# An antibody Fv against a Nif11 family protein

The target is a Nif11 family protein from Burkholderiaceae: MTEKRKGGPLSNLAAMLGDNPEFRRMVAVRTGRPCETADDARACILERCGITSRADIDHVPEAEAEFHAAFRLPWMRWQREARR

The starting antibody, with heavy and light chains each numbered sequentially: VH: EVQLVESGGGLVQPGGSLRLSCAASGFTLSNYDLNWVRQAPGKGLEWVGEIYDKEDGYTTHYAESVKGRFTISRDDSKNSLYLQMNSLKTEDTAVYYCARWDDDYYYIYNEDYNADPWGQGTTVTVSS VL: DIVMTQTPLSLSVTPGQPASISCKSSQSLSDLAGYPLLNWVLQKPGQSPQRLIYEGSNRLSGVPDRFSGSGSGTDFTLKISRVEAEDVGVYYCMQTYDDSTFGQGTKLEIK

The two are predicted to dock like this:
């Protein structure tokens, strides 16, 4: 049985970032792999965080830590550098 | 354990140069962004600049008040951070701190994580 | 540069009483997801600074739970529910949204 968990703030952020073309460009640059669609971004996030659903980001401590380290914090820095 | 120690402060005339060092121990410097912060006598804290970790290409940024005069560098093989200060002004008189702070979501899940280290500071006096 | 404005600049507090410090930024410190890149830093007399709060409300390890941060956007508050003698020092807000900047500091004293 697949556990059904409600998404929270981080799963919502992950979905919103995946819809952002500039975020997908950042992911492509940092991973060296194409990230052209929201589905590509979703797959990259799930793979990097070791999870099967974005909702798990809010519920699995190791996935949360990895999401911050690999996506949210690099994205914050990416946006900051773009403003310069 | 985890420690930052500044050195190289001293008295210098306006227009002079000085190089500060910051030695790290108890952690691998290359994994962290690093900052210089200063505090003029009787005044508040002022960020001087930053240098990113190895993964982010050692990129540097500076406060407007020091841009073009100060240069931050690091030598990860010596676990050391540097601040080269040129064209010094009396306004640069301060205690200079090196500091490591980052967004530490890993410490939520790692009980061995230490708090943000700041050095004890080294004093730079710029006067004629 | 993002300007950080603290009020008050000085507080005298009777031990056991609450304290509240306001910090306002010249622009929003939150990304699209609402995470504020706002920190609170304490410098006790004769000591190096130490960070107490990150991302507006998260306490660093070892920081007593009588310290709480709140706020978003441009308006932030640090509260101490019951001031103790060891809390004396100067409190700074610091943004890390862009090139970091500090508020002017708020000196907390015991009266």

The structures and binding effects described here, however plausible, are computed predictions rather than measurements.

## Charged contacts and their neighbors

The first step combines heavy D56F and light D99Y. One would expect this variant to bind more weakly than the parent sequence, the best design so far. Heavy D56 forms salt bridges with target R30 and R77, and light D99 with target R80 and R84. The variant cannot be placed reliably on the target, plausibly because neutral rings cannot replace those charge pairs. Neither mutation is kept.

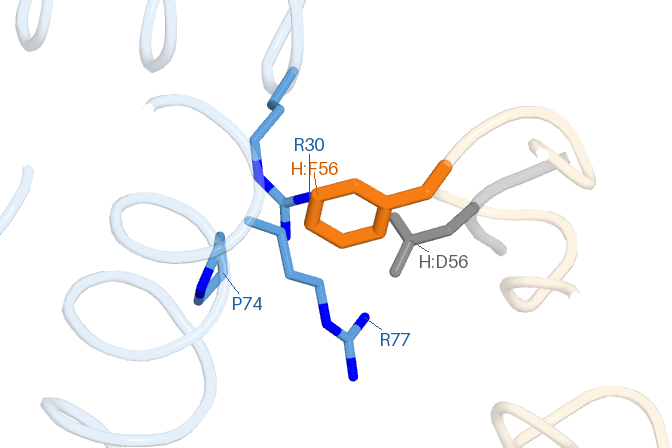
Heavy D56F beside target R30, P74 and R77, with the old side chain gray, the new one orange and target residues blue. Each close-up shows one of several predicted models, with close polar atoms joined by dashes; a bond that most other predictions lack is treated as absent in the text.

Heavy E50T with light L32M is predicted to impair binding. In the parent sequence, heavy E50 pairs with target R80 and light L32 rests against target M16. No dependable complex emerges for the variant. Methionine stays hydrophobic, so losing the acid is the likelier cause, though the two effects cannot be separated. The pair is dropped.

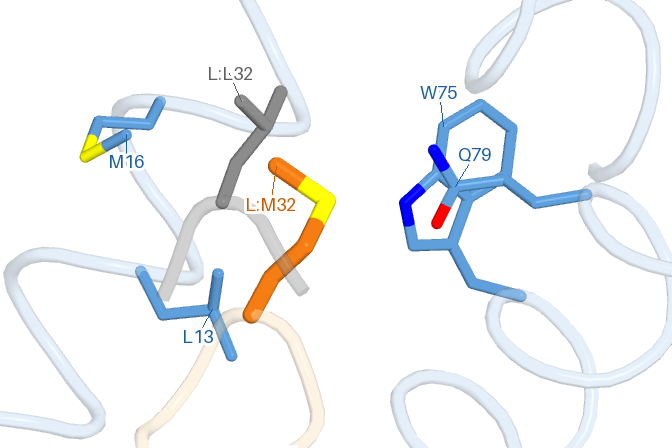
Light L32M near target L13, M16, W75 and Q79.

The next mutant carries heavy D56H and light A33H; predicted binding is diminished. Histidine, mostly neutral, is a poor substitute for the aspartate that engages target R30 and R77, and it is much bulkier than the alanine lying against target L13. Lost charge or crowding could be responsible, but the bound arrangement is uncertain. The parent sequence stands.

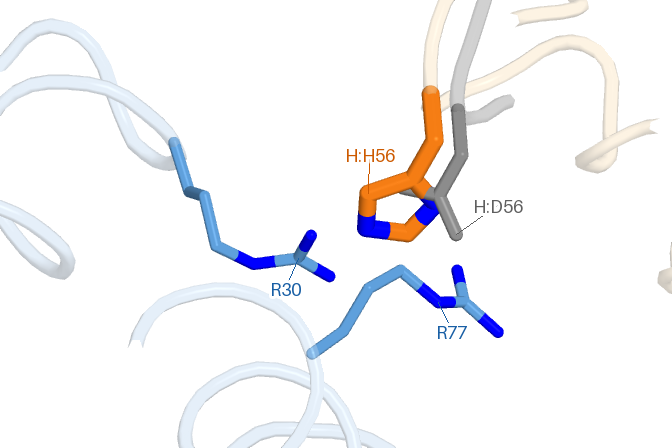
Heavy D56H with target R30 and R77.

## The aromatic side chains and CDR-L3

With heavy Y52E and heavy Y109L, one would expect a weaker hold on the target. Heavy Y52 lies against target R77 and E81 and hydrogen bonds to E81, while heavy Y109 covers target P61 and A65 and hydrogen bonds to E64. The new contacts are unresolved, but both rings and their hydroxyls are gone, and the glutamate may repel target E81. Both tyrosines stay.

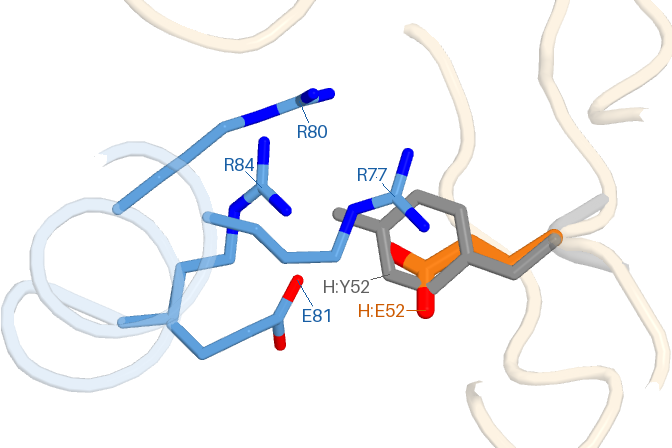
Heavy Y52E, laid onto the parent sequence's pose, near target R77, R80, E81 and R84.

Heavy D103E with light D98E makes little difference to modelled binding. Each acid grows by a methylene. Heavy E103 settles against target L73, which the aspartate only grazes, and heavy E55 gains packing with target R30. Light position 98 trades its salt bridge with target R84 for a backbone hydrogen bond to R80. Gains and losses appear to cancel, and the parent sequence is retained.

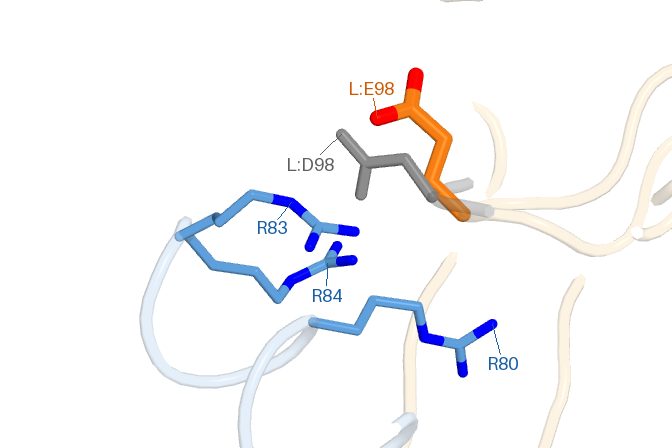
Light D98E beside target R80, R83 and R84.

In the mutant bearing heavy Y106V and light D99W, computed binding is reduced. Heavy Y106 spans target A65 and A69, small helical residues that leave room for a broad ring, and valine may not reach them. Tryptophan removes the charge that pairs with target R80 and R84. Without a reliable model of the complex, both explanations are tentative. The mutations are discarded.

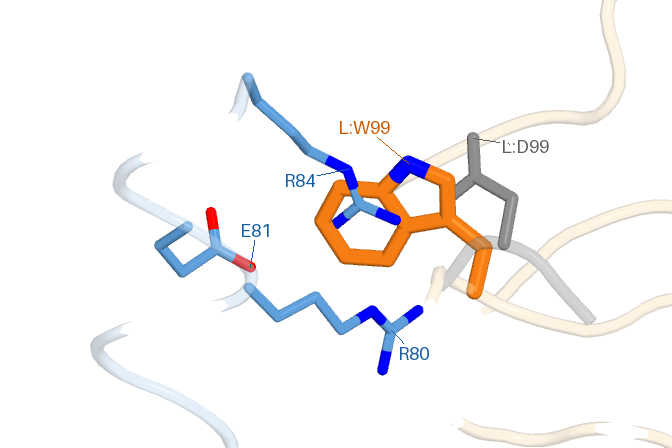
Light D99W, superimposed on the parent sequence's pose, with target R80, E81 and R84.

One would expect the heavy N110Y, light Y97F variant to bind about as tightly as the parent sequence. Heavy position 110 makes no lasting contact with either side chain. Light Y97 meets target R83 through packing and a backbone hydrogen bond, whereas F97 leans on target M76 and makes a backbone hydrogen bond to R80. Light D98 gains a similar bond, but light L37 leaves target M76. This looks like an even exchange, and it is not adopted.

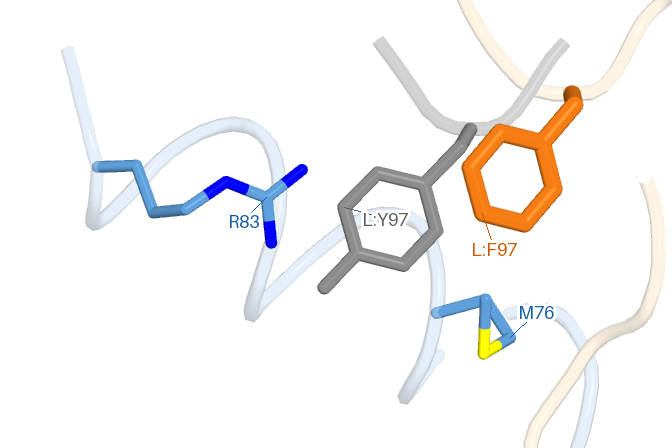
Light Y97F with target M76 and R83.

Heavy Y52R together with light L37Q is expected to weaken binding. The first puts a positive charge where tyrosine lies against target R77, and the second puts a polar amide where leucine meets target M76. Both seem ill matched to their neighbors, although the variant's position on the target is unclear. Neither goes forward.

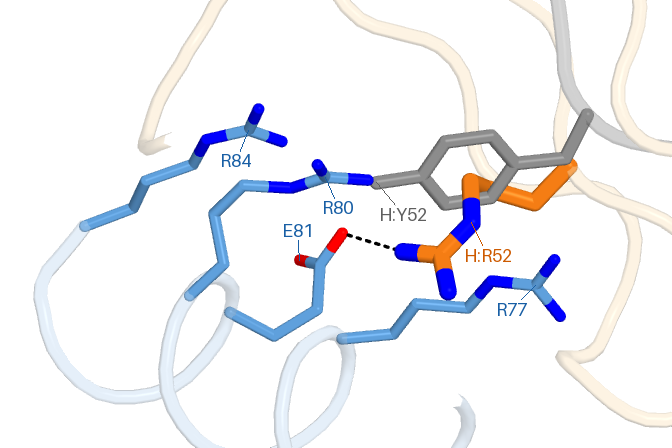
Heavy Y52R among target R77, R80, E81 and R84.

## The light-chain loops and CDR-H2

The following step pairs light Y35F with light Y97D; predicted binding is greatly enhanced. Light F35 keeps the tyrosine's contacts with target L10 and R72 and adds H68. Light D97 gives up target R83 for a backbone hydrogen bond to R80. Light L32 gains target R72 and M76, while light D31 slips from M76, heavy E50 loses its bridge to target R80, and heavy D56 its packing against target R77.

An added acid may suit this arginine-rich surface, but the contacts do not explain the size of the gain, and neither mutation is tested alone. This variant becomes the parent sequence.

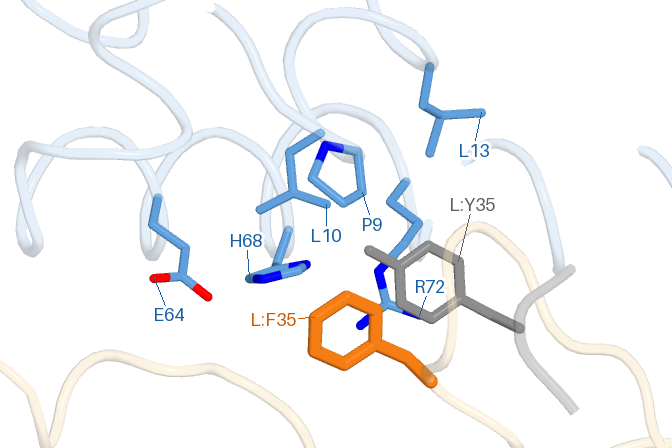
Light Y35F near target L10, L13, H68 and R72.

One would expect heavy Y52W with light D31L to bind far more weakly than this new parent sequence. Heavy Y52 now hydrogen bonds to target R80 as well as E81, and tryptophan is larger and lacks the hydroxyl. Light D31 only brushes target M76, but leucine removes a negative charge near a basic surface. No trustworthy structure distinguishes these causes, and both mutations are set aside.

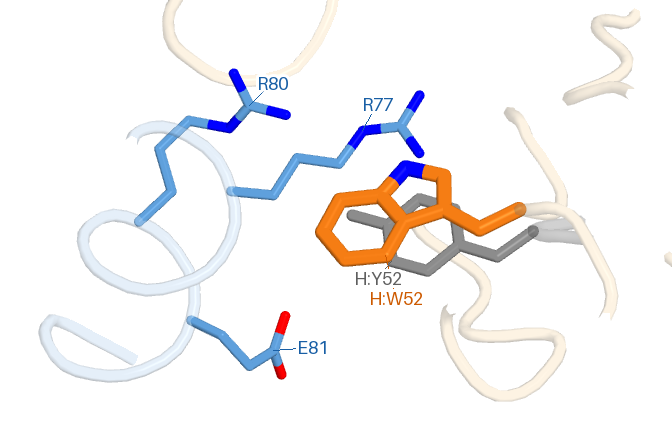
Heavy Y52W beside target R77, R80 and E81.

Light F35Y with light L37P is predicted to improve binding. The restored tyrosine touches target L10, H68 and R72, just as phenylalanine does. Proline gives up the leucine's contact with target M76, and light L32 loses target R72. The contacts therefore do not explain the gain; proline may favor a useful loop shape. Both mutations enter the parent sequence.

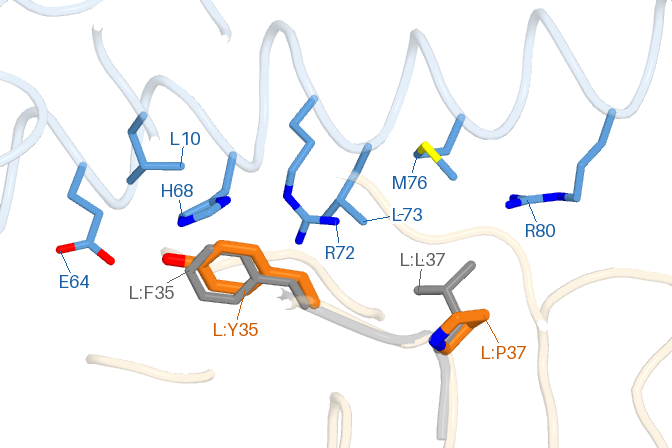
Light F35Y and L37P with target L10, H68, R72 and M76.

In the light D98G, light S100N mutant, modelled binding is enhanced. Glycine exchanges the salt bridge with target R84 for a backbone hydrogen bond to R80. Asparagine also hydrogen bonds to R80, where serine has no stable contact, and light D97 gains a backbone hydrogen bond to target R83. Glycine's flexibility may help the loop gather around R80 while the longer amide reaches it. Both are carried forward.

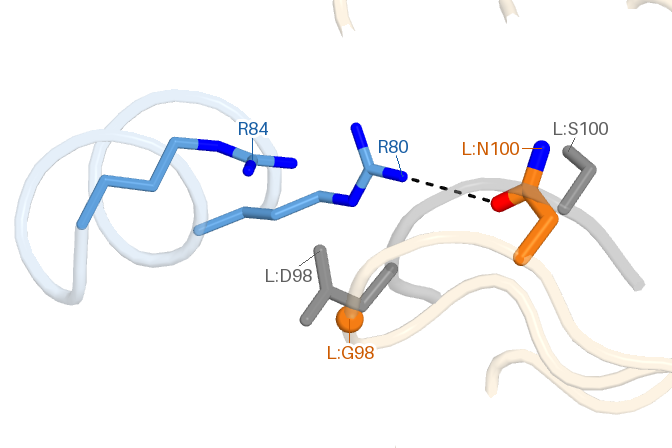
Light D98G and S100N beside target R80 and R84.

For heavy Y52N with heavy T59A, one would expect looser binding. The short asparagine only skims target R77, E81 and R84, without the tyrosine's packing or hydrogen bonds, and alanine loses the threonine's faint touch on E81. Heavy E50 and D53 gain salt bridges to target R84 and R77, respectively. These apparently cannot offset the missing ring and other losses: heavy D56's bridge to target R30, heavy H61's hydrogen bond to target R84, and heavy D103's contact with target L73. The parent sequence is unchanged.

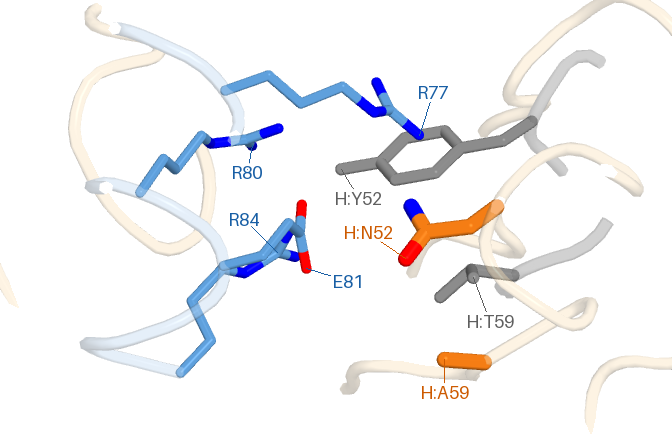
Heavy Y52N and T59A near target R77, R80, E81 and R84.

## Along the target's helical face, from H68 to R84

Light Y35R with light N100S is predicted to impair binding. Arginine keeps the contacts with target H68 and R72 and forms a salt bridge with E64, but it leaves L10 and brings like charge close to R72. Serine forfeits the hydrogen bond to target R80. Heavy E50 gains a bridge to target R84 and light L32 regains target R72, seemingly too little compensation. Neither mutation is retained.

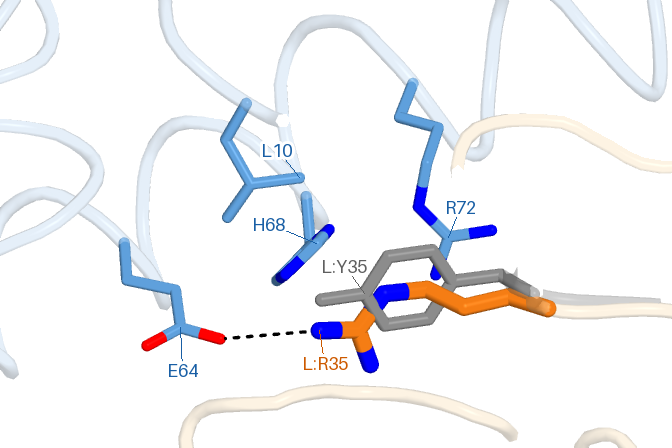
Light Y35R with target L10, E64, H68 and R72.

Another step introduces light S30W and light E55W; computed binding is diminished. Light W30 lies against target M76 and Q79, where serine makes only glancing contact. Light W55 meets target H68 and L73 but sacrifices the salt bridge to R72. Light L32 and P37 gain contacts, while heavy Y105 and Y106 lose target L73 and A69, respectively. The added bulk seems not to repay the lost charge pair and CDR-H3 packing, and the tryptophans are dropped.

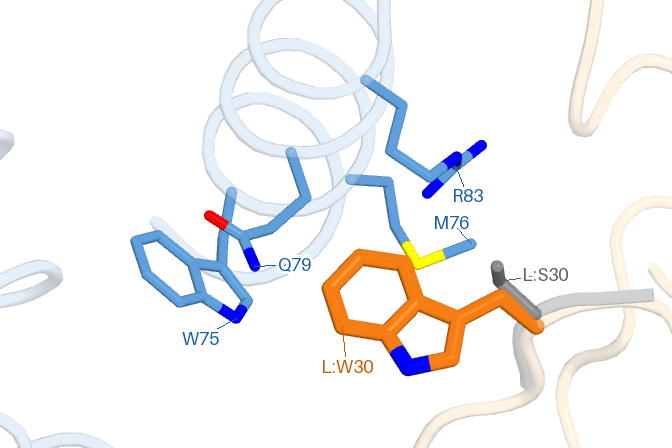
Light S30W beside target W75, M76, Q79 and R83.

One would expect the light G98N, light D99A variant to bind less tightly than the parent sequence. Asparagine scarcely reaches target R80, and the backbone hydrogen bonds to it from light positions 96 and 98 disappear. Light A99 makes one of its own but loses the salt bridge to target R84. Altered loop geometry and lost charge may both contribute. The parent sequence stays.

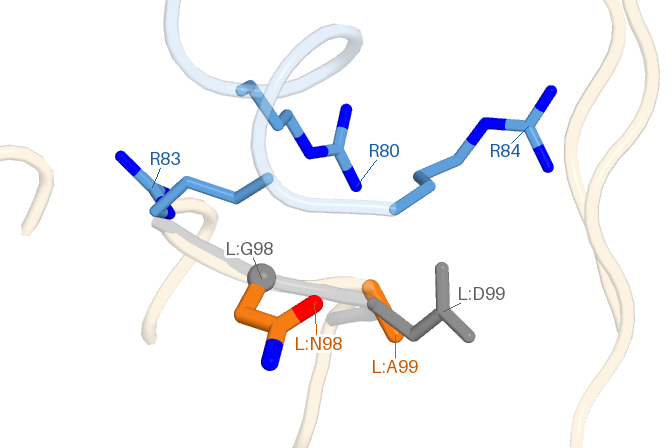
Light G98N and D99A near target R80, R83 and R84.

Heavy Y52R with light Y35E is expected to impair binding severely. Charged side chains replace the ring against target R77 and E81 and the ring against target L10, H68 and R72. No bound geometry can be assigned with confidence, but arginine may be repelled by target R77 and R80, and glutamate offers little to hydrophobic L10. Neither is kept.

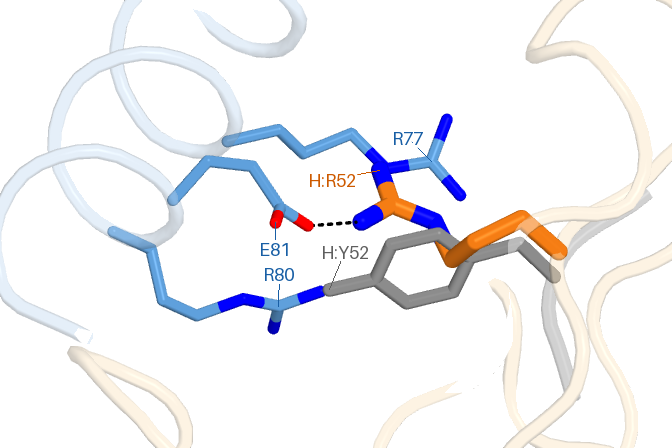
Heavy Y52R with target R77, R80 and E81.

## The assembled interface

The best design overall carries light L37P, Y97D, D98G and S100N and is predicted to bind far more tightly than the start: VH: EVQLVESGGGLVQPGGSLRLSCAASGFTLSNYDLNWVRQAPGKGLEWVGEIYDKEDGYTTHYAESVKGRFTISRDDSKNSLYLQMNSLKTEDTAVYYCARWDDDYYYIYNEDYNADPWGQGTTVTVSS VL: DIVMTQTPLSLSVTPGQPASISCKSSQSLSDLAGYPPLNWVLQKPGQSPQRLIYEGSNRLSGVPDRFSGSGSGTDFTLKISRVEAEDVGVYYCMQTDGDNTFGQGTKLEIK

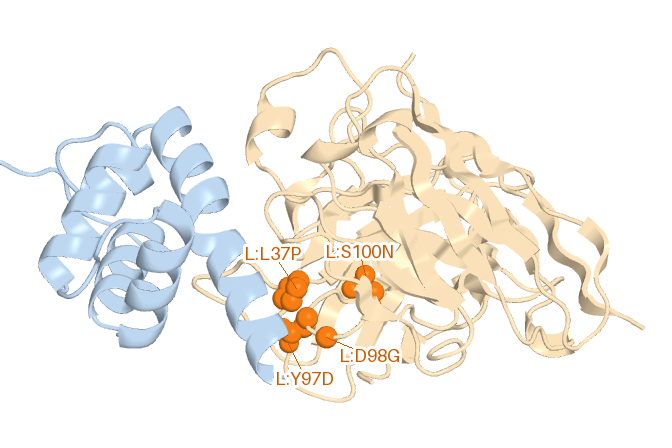
The final complex, with the target pale blue, the antibody pale orange and side chains that differ from the start as orange spheres.

The predictions favor an acidic surface facing the target's arginines. Heavy D33, E55 and D56 between them engage target R30 and R77, and heavy E50 meets target R80. Light E55, D97 and D99 pair with target R72, R83 and R84, respectively. An acid is not needed everywhere: the favored CDR-L3 has glycine at light 98 and asparagine at light 100, which join light T96 in hydrogen bonding to target R80.

They also favor aromatic rings along the helical face: tyrosine at heavy 52 against target R77 and E81, tyrosine or phenylalanine at light 35 against target L10, H68 and R72, and heavy Y105, Y106 and Y109 over the target stretch from A65 to L73. Nonpolar light L32 and A33 cover target L13, and proline is accommodated at light 37 without a lasting contact.

The changes to avoid, on these predictions, are neutral replacements for the acids at heavy 50 and 56 or light 55 and 99, charged residues at light 35, and replacement of heavy Y52, even by a larger ring. Because every step changes two residues, these preferences are firmer as a pattern than at any single position.